The target was the multifunctional methyltransferase subunit TRM112-like protein from Pelagomonadales, or possibly one domain of it: MRLLTLNTLKCTRKDVTDGRLRLVATKVEVRQNSEFDAEFLEHVLPTLEWPSLVASASTVGVTLPPALDDALRGDEAFLRALQHVLFDVHVIEGQLVCEESGQTFPIEEGRPNMMLDEGLL

The starting design was a 91-residue minibinder: QKLERELLKEFLRSMKYINSHGDKDNRKFLRAFMTLVYDVLTDSDLTKEEKIKEISKIRKYVEKKFKKNKKEVAIFMKMIRNMMDYLEKIQ

Here is the predicted structure of the unmutated complex.
């Protein structure tokens, strides 16, 4: 699971309001990425929940700026670090924990399972 | 590279469409499962056949969950089709 995926995911229980997920990573791999693509990152950047990305990056040992200012949008060194943290870091094993409900979703073989038993949806 | 950027644009369009046309109570669910579709489609460790299989599991789960909500099912299936059609053109 990439951190871009986590940044977009929410708890799928119908009885939660916010659905924020906390990462518990038990196995992480850093993979070599493809060529740098600044235009791609410029499309992604405004869609990110930044405080959540800072938190998940910290969980996997990556430090991001705590605030996203406009000067960073044109900073190639920042954009390269952002591409790396979004796409190169892979959570292979662990779980996602809904902060509101305590519901867990396993991460196995690099994929989160967001499917619940029928009674919990 | 170009594939991932075009799939990202289609994914982001899908997320915006769900927010604009989906039921407010179901948006979190539909967005979560659309995110999983995008994750499968961009997974370099999966073959085309494996991607189709994983997306079929997601489709069946959403169809089962929203049997009574034809609008939500139609929104979700339209977005999957758009992303899958894009992938077919490139492969």
């Amino acid at each position: 699971m990439r951190l871009l995926t986590l940044n977009t995911l929410k708890c799928t229980r119908k009885d939660v309001t916010d659905g924020r997920l906390r990462l518990v990573a038990t196995k992480v791999e850093v993979r070599q990425n493809s060529e740098f693509d600044a235009e791609f990152l410029e499309h992604v950047l405004p869609t990110l929940e930044w405080p959540s990305l800072v938190a998940s990056a910290s969980t996997v040992g990556v430090t991001l700026p705590p605030a996203l200012d406009d000067a960073l949008r044109g900073d190639e060194a920042f954009l390269r670090a952002l591409q790396h943290v979004l796409f190169d870091v892979h959570v292979i094993e662990g779980q996602l924990v809904c902060e509101e409900s305590g519901q867990t979703f396993p991460i196995e073989e690099g994929r989160p399972n967001m499917m619940l038993d029928e009674g919990l949806l | 590279q170009k594939l991932e950027r075009e799939l990202l644009k289609e994914f982001l369009r899908s997320m915006k469409y769900i927010n604009s046309h989906g039921d407010k109570d179901n948006r979190k669910f539909l967005r979560a499962f659309m995110t999983l579709v995008y994750d499968v489609l961009t997974d370099s460790d999966l073959t085309k056949e494996e991607k189709i299989k994983e997306i079929s599991k997601i489709r069946k789960y959403v169809e089962k969950k929203f049997k009574k909500n034809k609008k939500e099912v139609a929104i979700f299936m339209k977005m999957i089709r758009n992303m899958m059609d894009y992938l077919e053109k490139i492969q």

The binder's first helix lay against target F40, H43, V44 and T47, beside the acidic D37 and E39. Its second helix crossed target T5, T8, the loop from L9 to D18, and M114 and M115, while its third reached target M115 and L116. All structures and binding effects described here were computed rather than measured, and however plausible, they remain predictions. Every swap refers to a binder residue, and each mutant was built on and compared with the best design so far.

## F33V

F33V greatly reduced predicted binding. In the second helix, the phenylalanine had rested against target T12, M114 and M115, whereas valine made no lasting contact. Flexible methionine side chains fit well around aromatic rings, and valine was probably too short to reach them.

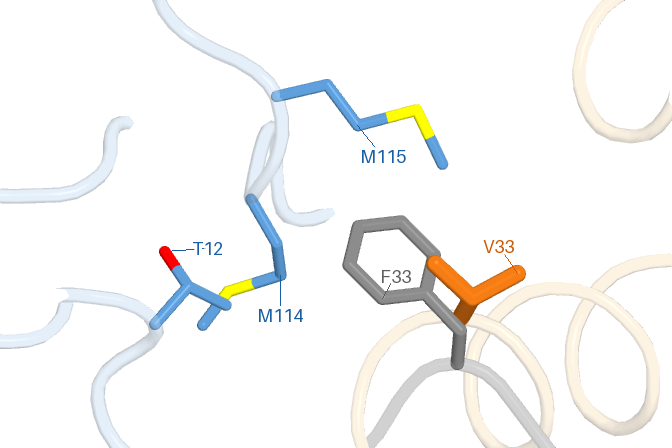
F33V with target T12, M114 and M115, showing the old side chain in gray, the new in orange and target residues in blue. Only one of the repeated predictions is pictured each time, with dashes for its possible hydrogen bonds; the discussion ignores those that don't recur across predictions.

## A32Q

A32Q was predicted to be deleterious. This second-helix alanine had only grazed target L9, K10 and T12. Glutamine leaned on L9 and hydrogen-bonded to the K10 backbone, but binder R5 traded its salt bridges with target D37 and E39 for one with E35. Accommodating the long side chain may have disturbed the wider fit.

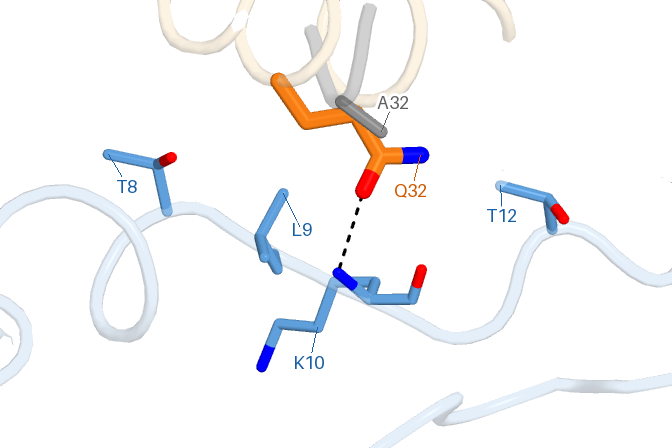
A32Q with target T8, L9, K10 and T12.

## L36F

With L36F, the modelled interface deteriorated. Leucine had joined the second helix to target L9 and M114. Phenylalanine kept M114 but left L9 for M1 and P112, and the binder shifted, suggesting that the ring was too bulky for the original arrangement.

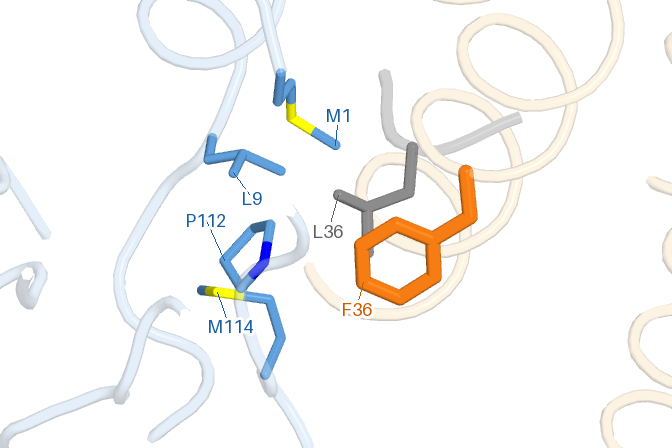
L36F among target M1, L9, P112 and M114.

## F29I

F29I improved predicted binding and was carried forward. Phenylalanine in the second helix had contacted target T12, and isoleucine reached K14 as well. Neighbouring binder K28 moved its hydrogen bond from the backbone of target V16 to that of C11. The smaller, branched side chain apparently suited this loop better.

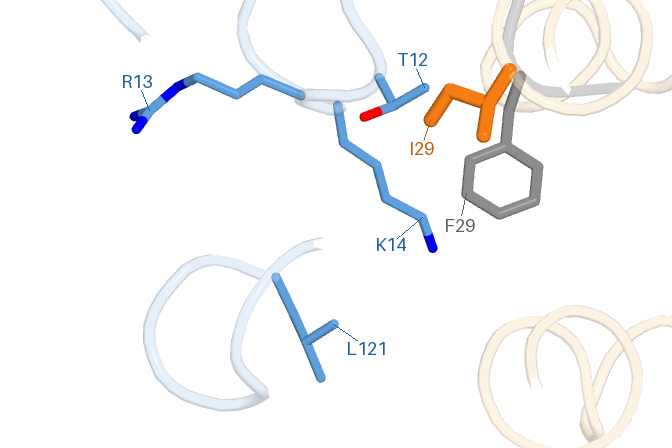
F29I with target T12, R13, K14 and L121.

## R5K+K65Q

R5K+K65Q was predicted to be neutral and was not retained. In the first helix, lysine preserved arginine's salt bridge to target D37 and its contact with F40, consistent with either positive residue serving. In the third helix, glutamine settled against target L121, which K65 had only brushed.

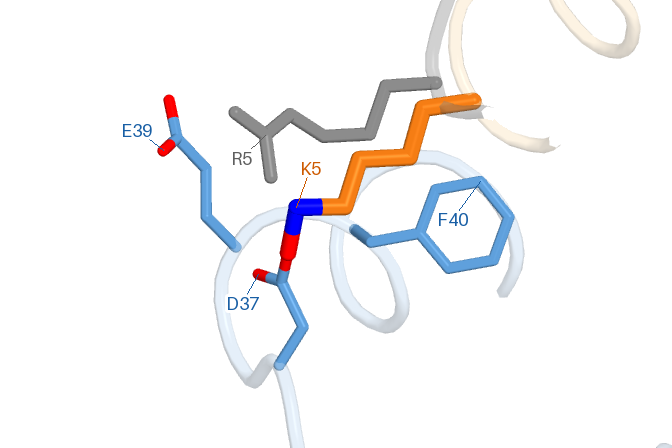
R5K beside target D37, E39 and F40.

## K65M

K65M left predicted binding essentially unchanged, so lysine stayed. It had lain at the fringe of target K14 and L121. Methionine rested against K14 and hydrogen-bonded to it through its own backbone, while binder K64 met target L121. These additions brought no evident advantage.

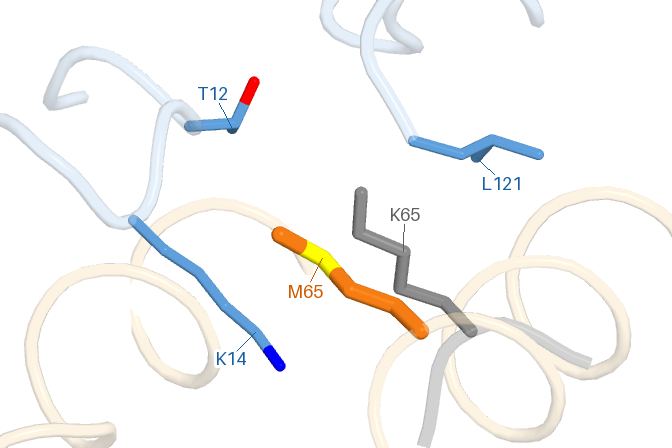
K65M with target T12, K14 and L121.

## Y38W+Y61I

Y38W+Y61I caused the modelled interface to deteriorate sharply. In the second helix, Y38 had scarcely met the target, whereas tryptophan pressed against its R2, L4 and T5. In the third, isoleucine kept contact with target M115 but lost tyrosine's hydrogen bond to the L116 backbone. Bulk at 38 or loss of the ring at 61 might have been responsible, but neither was isolated.

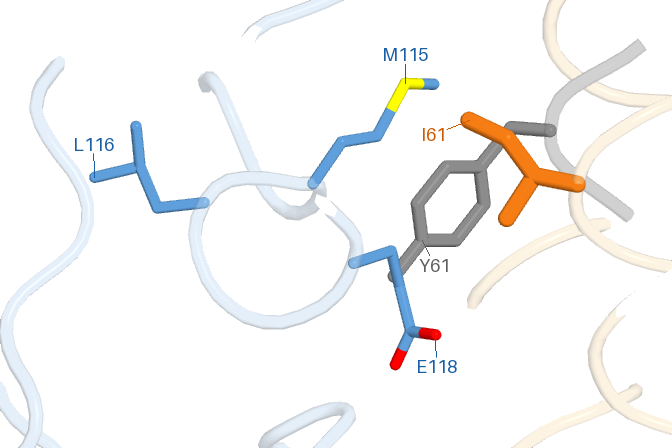
Y61I with target M115, L116 and E118.

## Q1W+L36F

Q1W+L36F was predicted to be strongly deleterious. At the binder's tip, tryptophan only skimmed target E35 and D37, as glutamine had. Binder F36 again exchanged target L9 for M1 and P112, and binder K28, I29 and F33 lost contacts with target C11, K14 and T12, respectively. This echoed the earlier L36F result, although Q1W may have contributed.

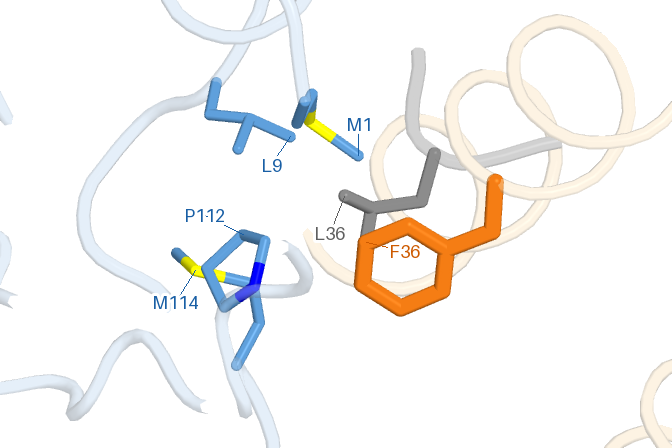
L36F with target M1, L9, P112 and M114.

## D39N+V40Q

Predicted binding was about the same with D39N+V40Q, and neither second-helix swap was kept. Asparagine preserved the hydrogen bond to target T5 but gave up the salt bridge to R111, suggesting that this charge pair was dispensable. Binder position 40 hardly engaged target R111 with either side chain.

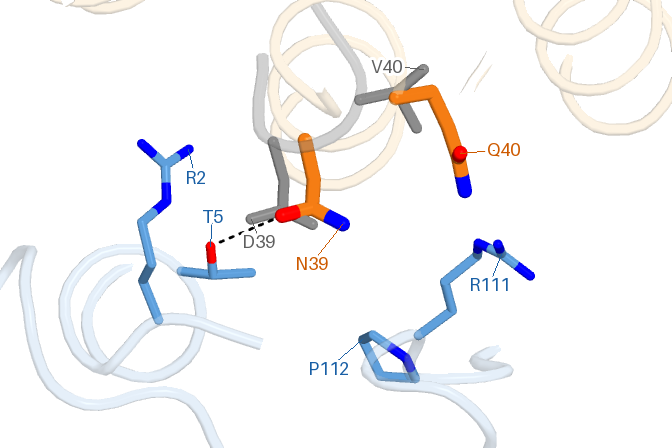
D39N+V40Q with target R2, T5, R111 and P112.

## E4W+F66W

E4W+F66W reduced predicted binding. In the first helix, E4 had made glancing contact with target F40, and tryptophan added only an equally faint one with R2. In the third, W66 lost phenylalanine's light touch on target K14. These marginal contacts did not explain the decline.

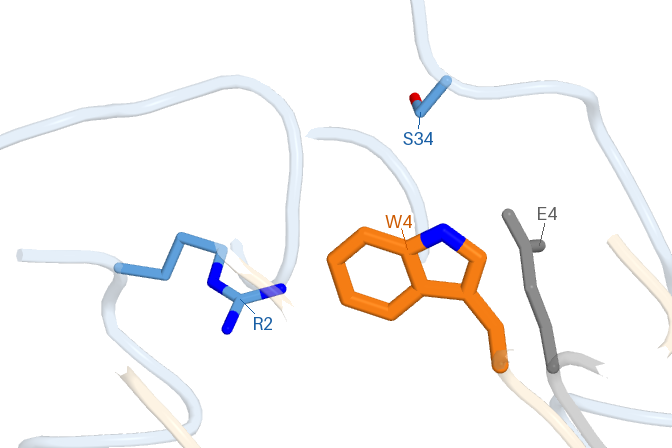
E4W near target R2 and S34.

## K9Y+N26P

With K9Y+N26P, predicted binding fell steeply. Tyrosine in the first helix met target H43 more fully than lysine had. Proline lost asparagine's slight contact with target K14, and binder K28 lost its hydrogen bond to target C11. Lacking a backbone NH, proline may have distorted the second helix, though it was not tested alone.

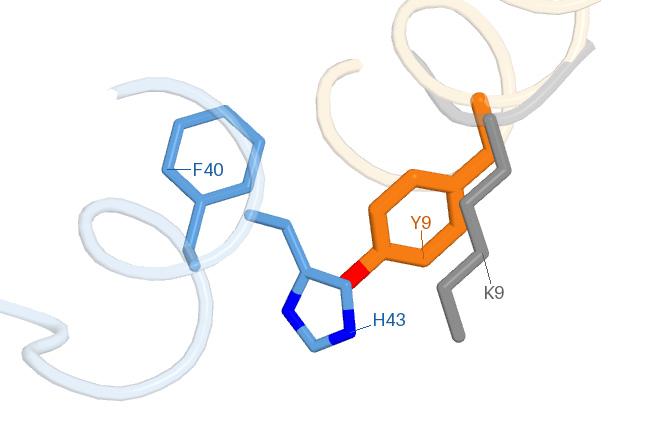
K9Y beside target F40 and H43.

## F33S+D43H

The modelled interface deteriorated severely with F33S+D43H. Serine abandoned the ring's contacts with target T12, M114 and M115. In the loop after the second helix, histidine still touched target R111 but lacked aspartate's salt bridge. Given the F33V result, losing the ring was a likely cause, while the share of D43H remained unknown.

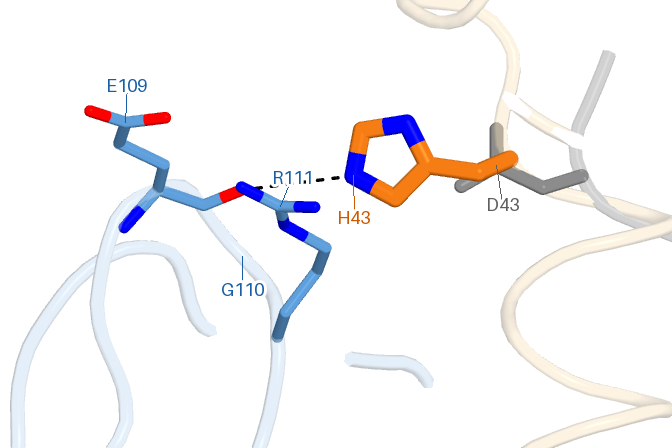
D43H with target E109, G110 and R111.

## Y61H

Y61H was neutral in the prediction and was not adopted. Histidine stayed against target M115 but lost the hydrogen bond to L116, while binder K64 gained a salt bridge to target D117. That hydrogen bond thus seemed dispensable or replaceable, at least with a ring still at position 61.

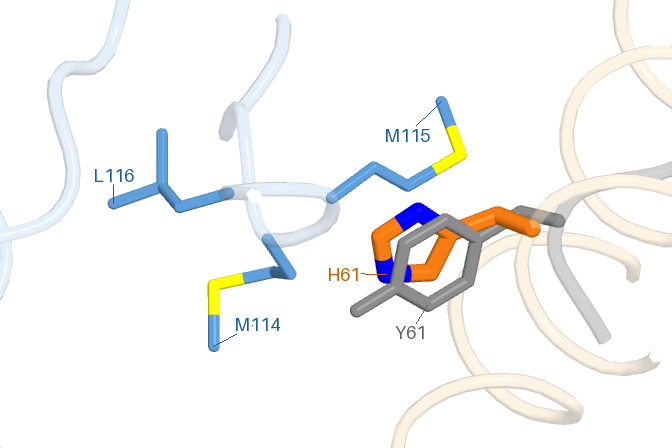
Y61H with target M114, M115 and L116.

## R5D+F11M

R5D+F11M greatly reduced predicted binding. Arginine had paired with target D37 and lain against F40, whereas aspartate placed a negative charge beside D37. Also in the first helix, methionine lost the faint contact of F11 with target T8. Charge repulsion was a plausible cause, although F11M could not be excluded.

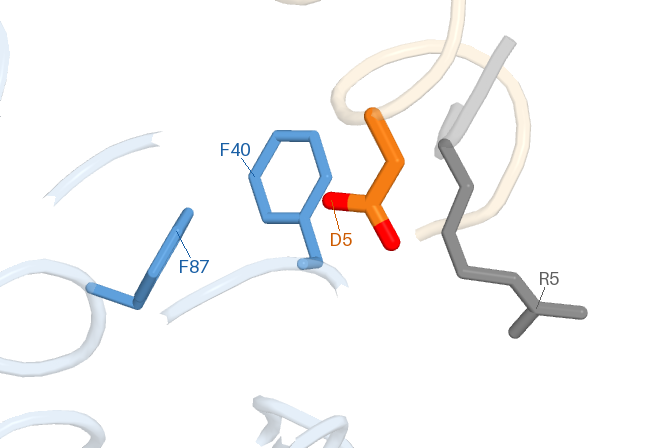
R5D with target F40 and F87, the old binder overlaid on the new pose.

## D39I

D39I made no appreciable difference to predicted binding, and aspartate remained. Isoleucine replaced the hydrogen bond to target T5 and the salt bridge to R111 with packing against M1, T5, R111 and P112. Binder T35, L36 and T42 lost contacts nearby, so gains and losses may have balanced.

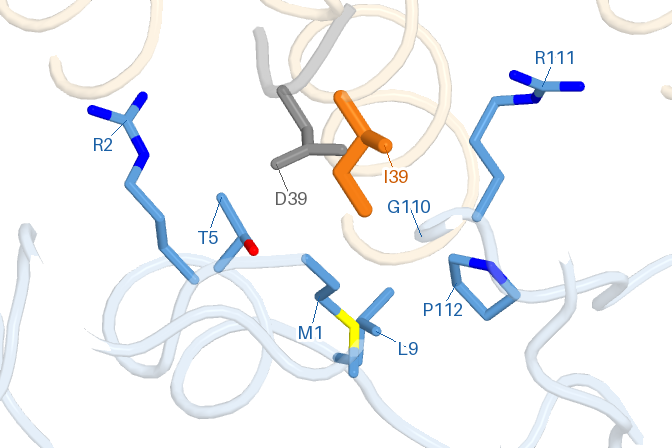
D39I with target residues including M1, T5, R111 and P112.

## K28R+Y38N

K28R+Y38N was predicted to be beneficial, and both swaps entered the best design so far. Arginine kept lysine's contacts with target K10 and V16 and its hydrogen bonds to the C11 and R13 backbone, adding one to the V16 backbone. Its broad guanidinium group is well suited to bridging loop carbonyls. Asparagine lost tyrosine's tenuous contacts with target R2 and L4. Either swap could have supplied the gain.

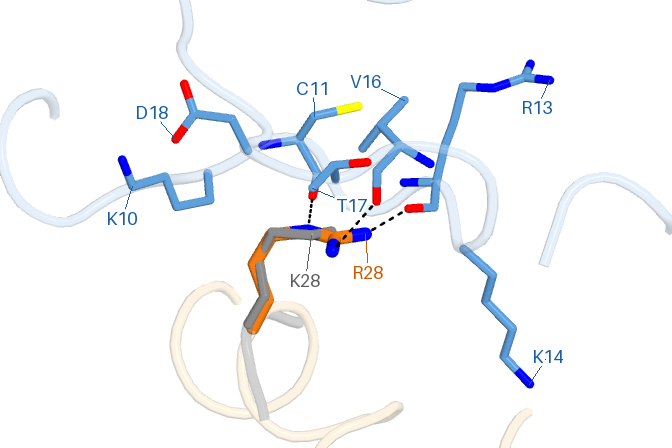
K28R with target loop residues including K10, C11, R13 and V16.

## L8Y+A32T

The modelled interface improved with L8Y+A32T, and both swaps were kept. In the first helix, tyrosine retained leucine's contacts with target L4 and F40 and exchanged F87 for V44. Where alanine had hardly reached the target, threonine hydrogen-bonded to the K10 backbone and nestled against T12 and M114. Glutamine had also bonded to K10, so threonine's compact shape may have mattered, but its effect could not be separated from that of L8Y.

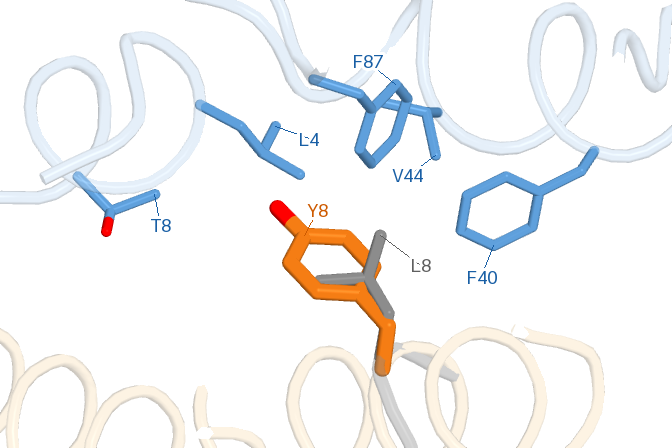
L8Y among target L4, T8, F40, V44 and F87.

## The resulting design

The best design overall combined L8Y+K28R+F29I+A32T+Y38N, with a confidently modelled interface and predicted binding far better than at the start: QKLERELYKEFLRSMKYINSHGDKDNRRILRTFMTLVNDVLTDSDLTKEEKIKEISKIRKYVEKKFKKNKKEVAIFMKMIRNMMDYLEKIQ

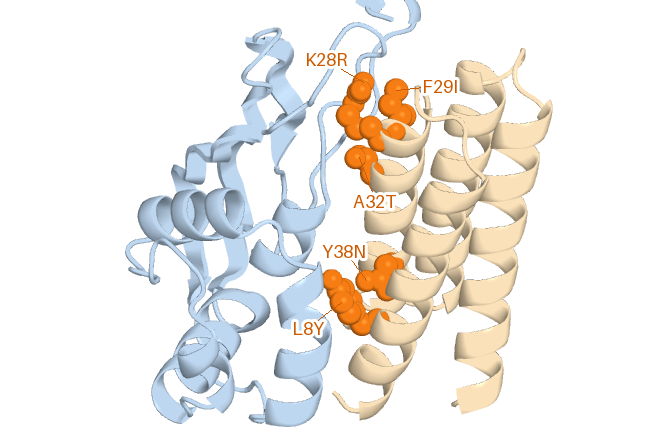
The final complex, with the target pale blue, the binder pale orange and side chains that differ from the start as orange spheres.

The predictions favored a second helix fitted closely to the target's L9 to T17 loop and to M114 and M115. On the binder, this meant an aromatic ring at 33, leucine rather than phenylalanine at 36, and isoleucine at 29. Arginine at 28 and threonine at 32 supplied hydrogen bonds to the target backbone, although each was favored only as part of a pair, with N38 and Y8 respectively. In the first helix, the favored pattern was a positive residue at 5 facing target D37 and a large side chain at 8 against target L4, F40 and V44.

Binder position 39 tolerated polar or hydrophobic residues, 61 accepted tyrosine or histidine, and 65 showed little preference. The predictions argued against small residues at 33, a ring at 36 and glutamine at 32. Less certainly, because the swaps came in pairs, they also disfavored a negative charge at 5, proline at 26, isoleucine at 61 and tryptophans at the margins of the interface.